Reshaping an antibody against a Mesorhizobium OB-fold protein

The target is an OB-fold domain-containing protein from Mesorhizobium. The site spans several strands and neighboring loops, mixing charged side chains with hydrophobic ones, and the binder is an antibody Fv. All structures and effects here come from computer prediction, with nothing measured.

Target sequence: MQWVECSGNGRIYSYSVTRRGDPYAIAFVTLDEGPKMMTNIVDCPVDKIAIDQQVSVVFRDLEGVPTPMFRPSAAL

Starting antibody: VH: EVQLQQSGAELVRPGALVKLSCKASGFTSTNYRIHWVKQRPEQGLEWIGRIVMSSGNTIYDPKFQGKASITADTSSNTAYLQLSSLTSEDTAVYYCARSELFGLTTAMLYWGQGTSVTVSS VL: DIQMTQSPASLSVSVGETVTITCRASENIDFLRAWYQQKQGKSPQLLVYAADNLADGVPSRFSGSGSGTQYSLKINSLQSEDFGNYYCQHEGSSGIWTFGGGTKLEIK

Modelled complex:
């Protein structure tokens, strides 16, 4: 699957929070299209992350390369 | 707690070169970016560019291409801003600021105290 | 890249009033990256990130909202410590960060 062929939306399957320094989360996200990917949950309070939460892709500059990460989808 | 300590004020002549420093402390990771931000007297904020500390990778606003050069020394957790061919337009306060590669990636949570650069003719 | 137009440029209000500062993107964006407050003679400080998340320690009287090209920072029940300058910030697809022009919030 290529990124141009998917919505960029999914749900958190599982996650782990690292709390050294500023907290961040590593997660498996199940894309709406079916595949799972390992990624980061970014740009939200780590205490609000939950399994099955809806998330959307955001590309972040990692070492000069746009890298897909996920943030909570906008609320209704 | 992360702190950013910037070098002291600079009074320089037109045409000269200046190198400002920004030292990060209070953490155990190098997964962050240092941004440089210019603020002329009574003016708003202008983003100059940023460096990824671990890789040395840089991005600049085109407005500062050829004016600014951002470097880093990861062994000392210090980033540098070099400004060349100084003119009165370069008189400003220069801030360094930090964003994370993971977690809070969209914003600059930690800011240095600013370094005043005055270019006198 | 994407330009951010901030309004109003200045605003004179009394303690206890509610104010709204807007930031307009030159094209639709996914979300506004941040709002900063800068008090006289001080460094900027993060208020809101990723459109609507308050940074730690920011009072709940601050809130961010918006979508598409229009984003707002709202301050309910202004306090004396809220006067100063406010800036929005975005990041374009090229990785270039852009500030809005700023809003000066003054006591009436």
């Amino acid at each position: 699957m290529q990124w141009v062929e998917c919505s960029g939306n999914g749900r958190i399957y599982s996650y782990s929070v690292t709390r050294r320094g500023d907290p961040y989360a590593i997660a498996f996200v199940t894309l709406d299209e079916g595949p799972k990917m390992m990624t980061n949950i970014v740009d939200c309070p780590v205490d609000k992350i939950a399994i099955d939460q809806q998330v959307s892709v955001v590309f972040r500059d990692l070492e000069g390369v746009p890298t897909p990460m996920f943030r909570p989808s906008a609320a209704l | 707690e992360v702190q950013l300590q910037q070098s002291g004020a600079e009074l320089v002549r037109p045409g000269a070169l200046v190198k400002l420093s920004c030292k990060a402390s209070g953490f155990t990771s190098t997964n962050y970016r240092i941004h440089w931000v210019k603020q002329r007297p009574e003016q708003g904020l202008e983003w100059i560019g940023r460096i990824v500390m671990s890789s040395g990778n840089t991005i600049y606003d085109p407005k500062f291409q050829g004016k600014a050069s951002i470097t880093a020394d990861t062994s000392s957790n210090t980033a540098y801003l070099q400004l060349s061919s100084l003119t009165s337009e370069d008189t400003a306060v220069y801030y360094c600021a930090r964003s994370e590669l993971f977690g809070l990636t969209t914003a600059m949570l930690y800011w240095g105290q600013g370094t005043s650069v005055t270019v006198s003719s | 890249d994407i330009q951010m137009t901030q309004s109003p440029a200045s605003l004179s209000v009394s303690v206890g009033e509610t104010v709204t500062i807007t930031c307009r993107a030159s094209e639709n964006i996914d979300f506004l990256r941040a709002w900063y407050q800068q008090k006289q003679g001080k460094s900027p400080q993060l208020l809101v990130y990723a459109a609507d998340n308050l940074a730690d320690g920011v009072p709940s009287r601050f809130s961010g909202s918006g979508s598409g090209t229009q984003y707002s920072l709202k301050i309910n029940s202004l306090q004396s410590e809220d006067f100063g300058n406010y800036y929005c910030q975005h990041e374009g697809s090229s990785g270039i960060w852009t500030f809005g022009g700023g809003t000066k919030l003054e006591i009436k």

Antibody residues carry H: for heavy chain or L: for light, numbered sequentially along each chain; target residues have no prefix. Initially, CDR-H3 reaches Asp22, Asp43, Arg60 and a patch around Met69, while CDR-H2 meets Asp61 and Glu63. This design is the current lead until a variant beats it.

Carrying H:p.Val52Ser, the binder is probably no different from the current lead. This CDR-H2 valine only grazes Asp61 and Glu63, and serine still brushes Glu63, so little seems to be at stake. Valine stays.

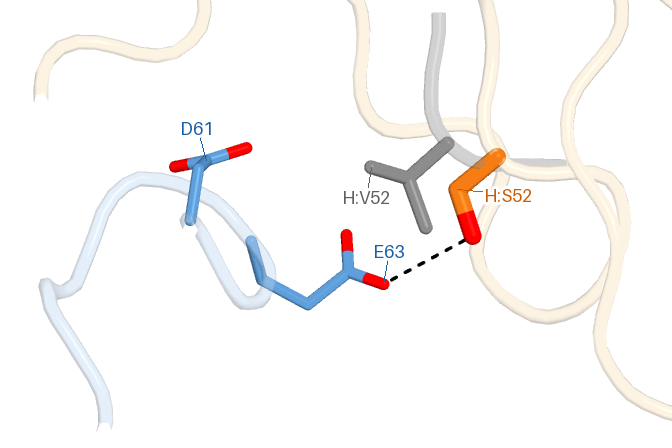
H:p.Val52Ser near Asp61 and Glu63, with the old side chain gray, the new one orange and target residues blue. Throughout, dashed lines are the polar contacts of just the one model drawn; the discussion ignores those that don't recur across predictions.

For the variant with H:p.Glu100Arg and H:p.Gly103Ile, both in CDR-H3, predicted affinity declines. Arginine might seem a better neighbor for Asp22 than glutamate, but the pair also adds bulk at a glycine whose backbone hydrogen-bonds to Asp43. No reliable pose emerges, leaving the cause open, and both are dropped.

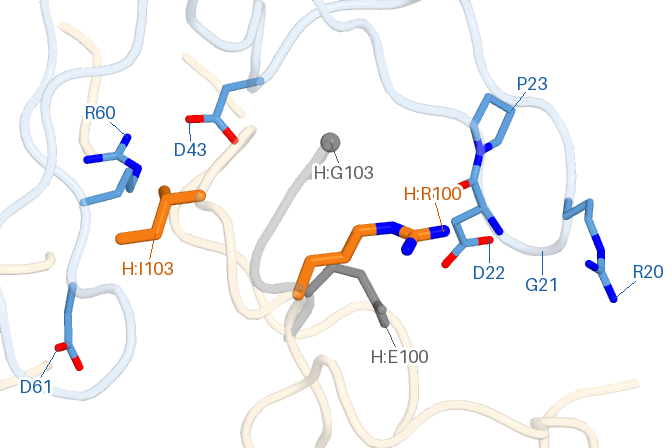
H:p.Glu100Arg and H:p.Gly103Ile laid onto the earlier pose, with target residues including Asp22 and Asp43.

Should H:p.Ser55Gly and H:p.Gly103Glu be made, recognition of the target is expected to deteriorate. The first removes a CDR-H2 side chain resting on Glu63; the second brings an acid to an already acidic area. Either could hurt, but the pose is too uncertain to tell, and neither is kept.

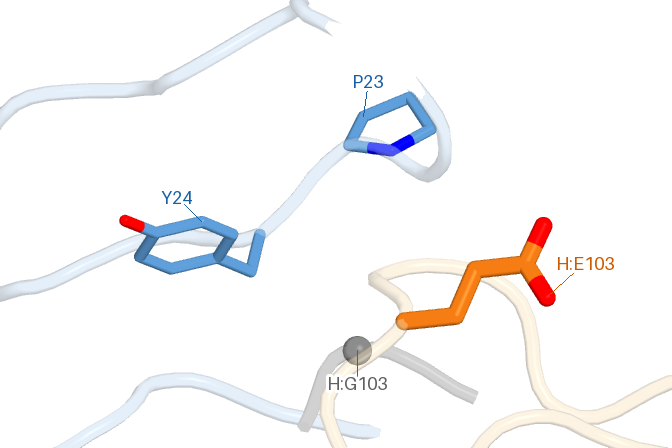
H:p.Gly103Glu with Pro23 and Tyr24.

Pairing H:p.Phe27Tyr with L:p.Phe31Tyr greatly stabilizes the modelled complex. In CDR-H1, H:Tyr27 lies against Arg20, where phenylalanine had no lasting contact. In CDR-L1, L:Tyr31 keeps the old packing on Arg71, adds packing on Asp43 and Val58, and hydrogen-bonds to Asp43. Nearby, H:Leu104 gains a backbone bond to Pro23 as H:Gly103 loses its own to Asp43. The trial cannot divide the credit, and both tyrosines enter the current lead.

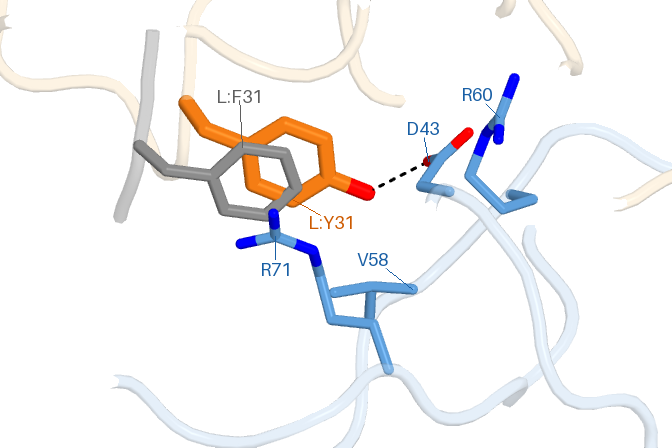
L:p.Phe31Tyr among Asp43, Val58, Arg60 and Arg71.

Once H:p.Leu109Lys is made, the binder is predicted to grip more tightly than the current lead. This CDR-H3 leucine merely leaned on Asp22, whereas lysine forms a salt bridge with it, a likely source of the gain. The backbones of H:Gly103 and H:Thr106 also pick up bonds to Asp43. Lysine is carried forward.

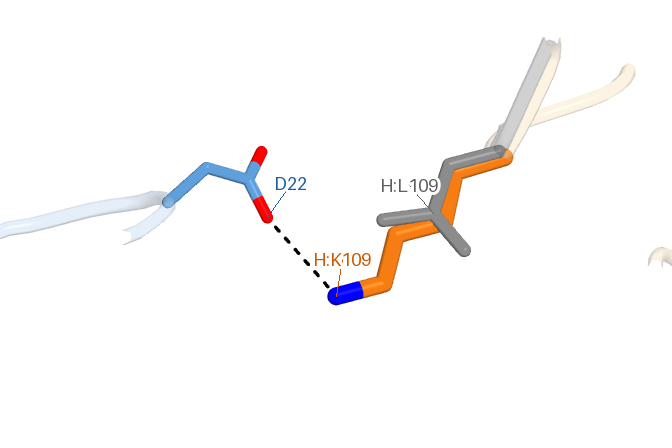
H:p.Leu109Lys beside Asp22.

With H:p.Arg50Tyr and H:p.Val52Ile in CDR-H2, the binder is probably far weaker. Tyrosine gives up arginine's salt bridge to Asp61 and finds no steady partner, while isoleucine trades packing on Glu63 for a glancing touch on Asp61. The lost charge pair is a plausible cause, though untested alone. Both are discarded.

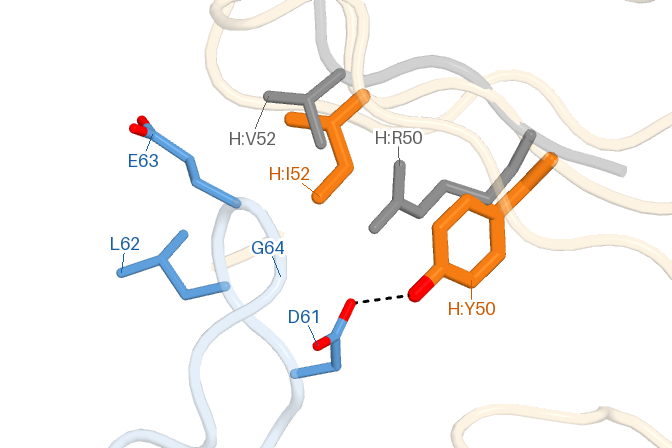
H:p.Arg50Tyr and H:p.Val52Ile by the stretch from Asp61 to Gly64.

For H:p.Tyr110Pro with L:p.Tyr31Leu, computed affinity falls steeply. Proline, at the end of CDR-H3, abandons tyrosine's packing and hydrogen bond with Asp22. Leucine still meets Arg71 but lacks the hydroxyl that now bonds to Asp43 and Arg60. New light-chain salt bridges apparently cannot compensate, so the tyrosines remain.

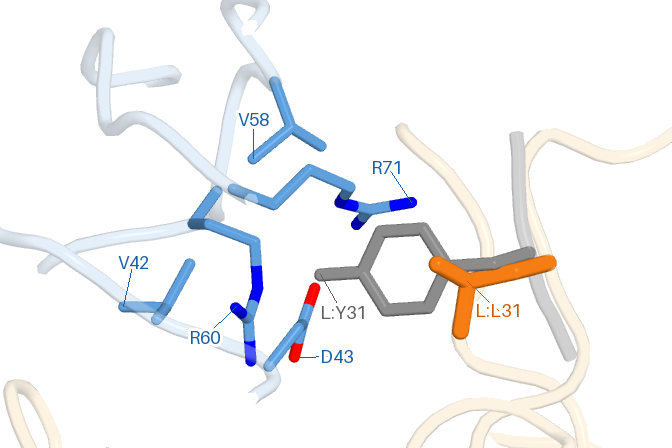
L:p.Tyr31Leu with Asp43, Val58, Arg60 and Arg71.

Should H:p.Gly103Lys be made, predicted recognition worsens. Lysine lies against Asp22 and Tyr24 and bonds to the Asp22 backbone, but the glycine's backbone link to Asp43 disappears. With isoleucine and glutamate also faring poorly in their pairs, the loop may need glycine's small size or flexibility. Glycine stays.

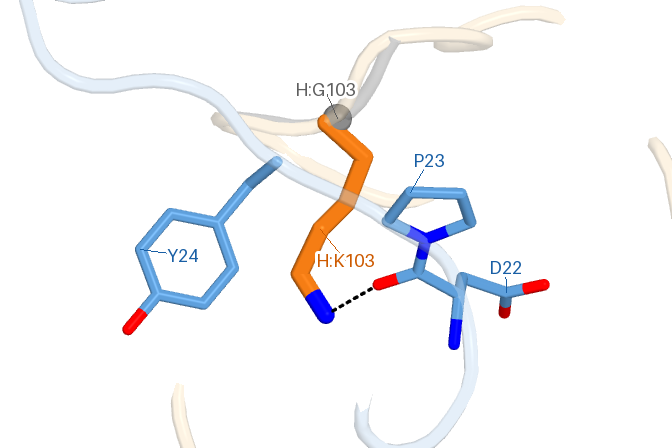
H:p.Gly103Lys near Asp22, Pro23 and Tyr24.

In the model, H:p.Thr106Ser destabilizes the complex. Serine preserves this CDR-H3 position's hydrogen bonds to Asp43, but loses the packing there and the bond to Arg60. Threonine's methyl group may help seat the hydroxyl between the two, and threonine is retained.

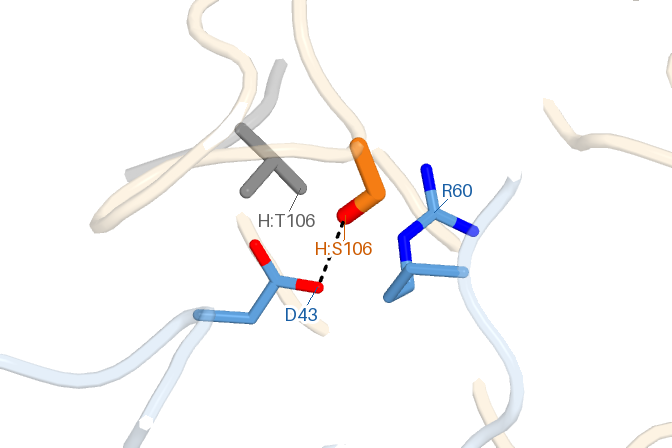
H:p.Thr106Ser with Asp43 and Arg60, the old binder laid onto the new pose.

Once L:p.Arg33Tyr and L:p.Tyr49Arg are made, the expected grip is much looser. The CDR-L1 arginine touched Arg60 despite their like charges, and the framework tyrosine rested on Asp43 and Cys44. Neither replacement holds a contact, the antibody shifts, and H:Arg50 loses its salt bridge to Asp61. Swaps that look electrostatically sensible can fail together, and these are set aside.

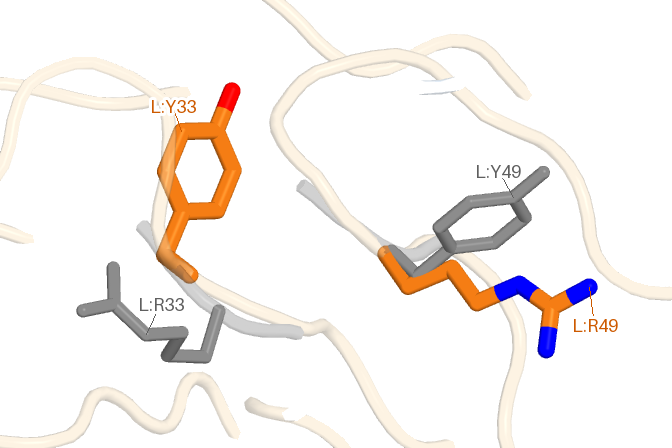
L:p.Arg33Tyr and L:p.Tyr49Arg, the old binder laid onto the new pose, with no target residue close enough to draw.

Carrying H:p.Thr106His, the binder is probably much weaker. Histidine leans on Arg60 but forfeits threonine's hydrogen bonds to it and to Asp43, including the backbone bond. Taken with serine, this suggests a spot that suits threonine's particular size and shape. The current lead stands.

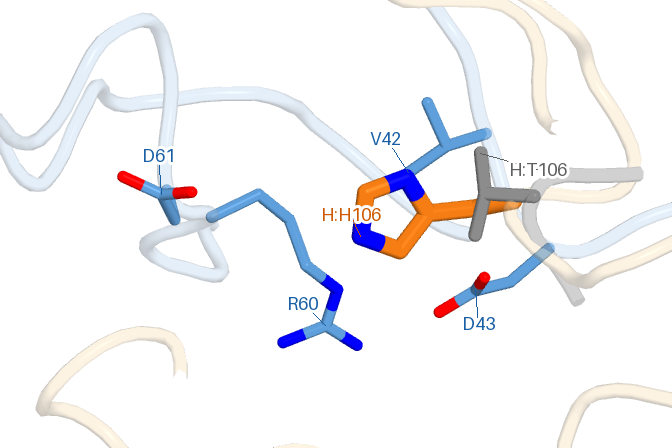
H:p.Thr106His among Val42, Asp43, Arg60 and Asp61.

For H:p.Tyr27Lys with L:p.Ala50Arg, predicted affinity drops sharply. The tyrosine lay on Arg20 and Gly21, where lysine could be repelled, and the CDR-L2 alanine sat against Asp43, where arginine may not fit. With no dependable pose, these remain guesses, and neither mutation is adopted.

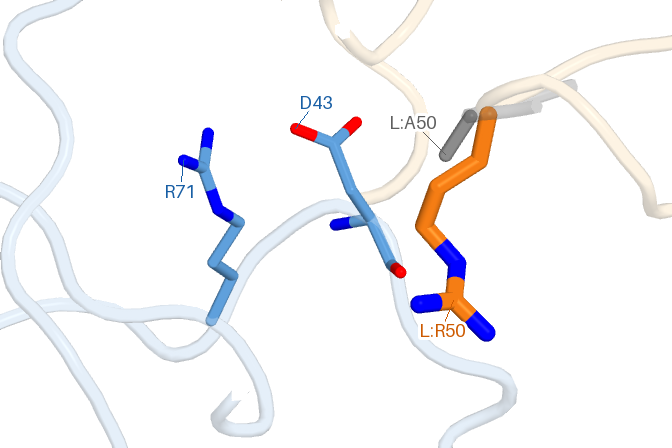
L:p.Ala50Arg with Asp43 and Arg71.

Should H:p.Thr105Asn be made, recognition is predicted to improve. Old and new CDR-H3 side chains alike only skim Asp43, while H:Phe102 exchanges packing on Leu62 for Tyr24. The contacts do not really explain the gain, though a change in loop shape might. Asparagine joins the current lead.

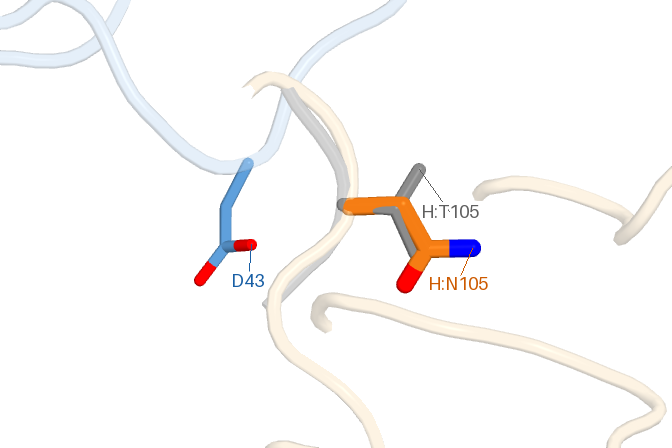
H:p.Thr105Asn beside Asp43.

The reversion L:p.Tyr31Phe strongly destabilizes the computed complex. Phenylalanine packs against Asp43, Val58 and Arg71 as tyrosine does, but cannot hydrogen-bond to Asp43 or Arg60. The backbone bonds from H:Gly103 and H:Thr106 to Asp43 vanish too. This isolates the hydroxyl, which appears to help organize both chains around Asp43. Tyrosine stays.

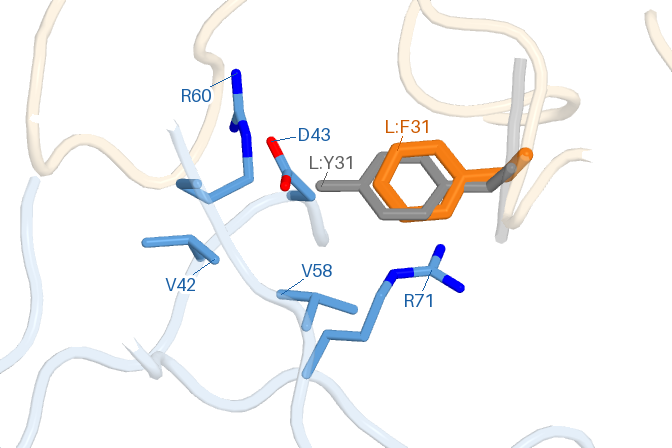
L:p.Tyr31Phe among Asp43, Val58, Arg60 and Arg71.

Once H:p.Glu100His and H:p.Thr106Ser are made, the modelled grip loosens. Histidine still touches Asp22 without glutamate's like charge, and H:Arg98 gains a salt bridge there. Serine, however, now bonds to Arg60 and lets go of Asp43. Since serine already hurt alone, histidine's own effect is unclear. Both are dropped.

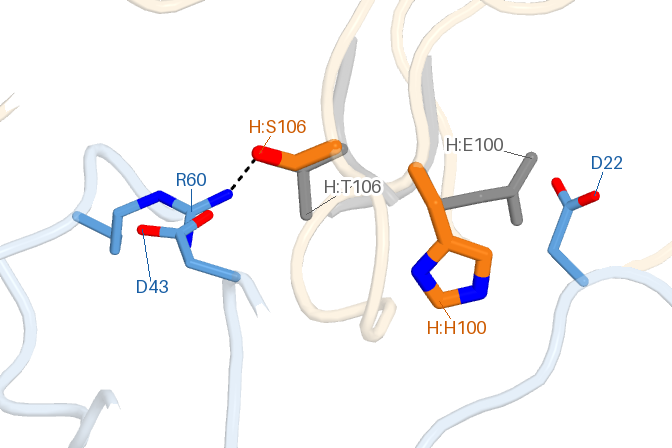
H:p.Glu100His and H:p.Thr106Ser with Asp22, Asp43 and Arg60.

The best design overall carries H:p.Phe27Tyr, H:p.Thr105Asn, H:p.Leu109Lys and L:p.Phe31Tyr. It has a confidently modelled interface and is predicted to bind far better than the starting antibody.

Final antibody: VH: EVQLQQSGAELVRPGALVKLSCKASGYTSTNYRIHWVKQRPEQGLEWIGRIVMSSGNTIYDPKFQGKASITADTSSNTAYLQLSSLTSEDTAVYYCARSELFGLNTAMKYWGQGTSVTVSS VL: DIQMTQSPASLSVSVGETVTITCRASENIDYLRAWYQQKQGKSPQLLVYAADNLADGVPSRFSGSGSGTQYSLKINSLQSEDFGNYYCQHEGSSGIWTFGGGTKLEIK

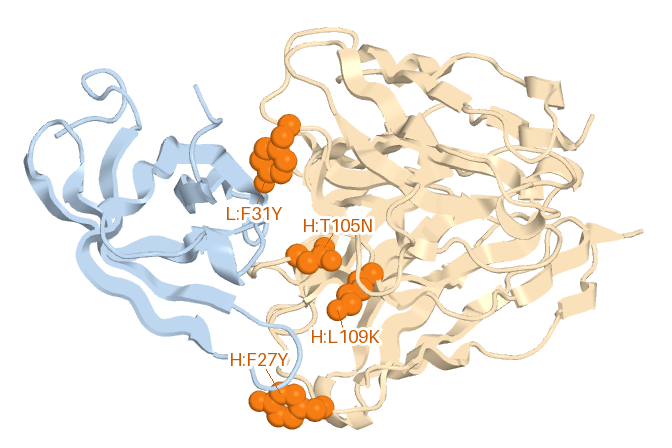
The final complex, target pale blue and binder pale orange, with side chains that differ from the start as orange spheres.

Above all, the predictions favor hydroxyls that bridge Asp43 and Arg60, supplied by L:Tyr31 and H:Thr106. They also favor lysine at H:109 opposite Asp22, glycine at H:103 and, for unclear reasons, asparagine at H:105. Paired mutations give less direct support for H:Arg50 at Asp61, H:Tyr110 at Asp22 and H:Tyr27 at Arg20. Hydrophobic packing comes from H:Phe102 on Tyr24 and Met69 and from H:Leu104 on Pro23, Val46 and Ile49, though neither was varied.

The models argue against removing the L:31 hydroxyl, shrinking or enlarging H:106, or putting a large side chain at H:103. Positive charge is no general recipe, even on this acidic surface: it helps at H:109, where it forms a salt bridge and the surrounding backbone bonds to Asp43 are in place.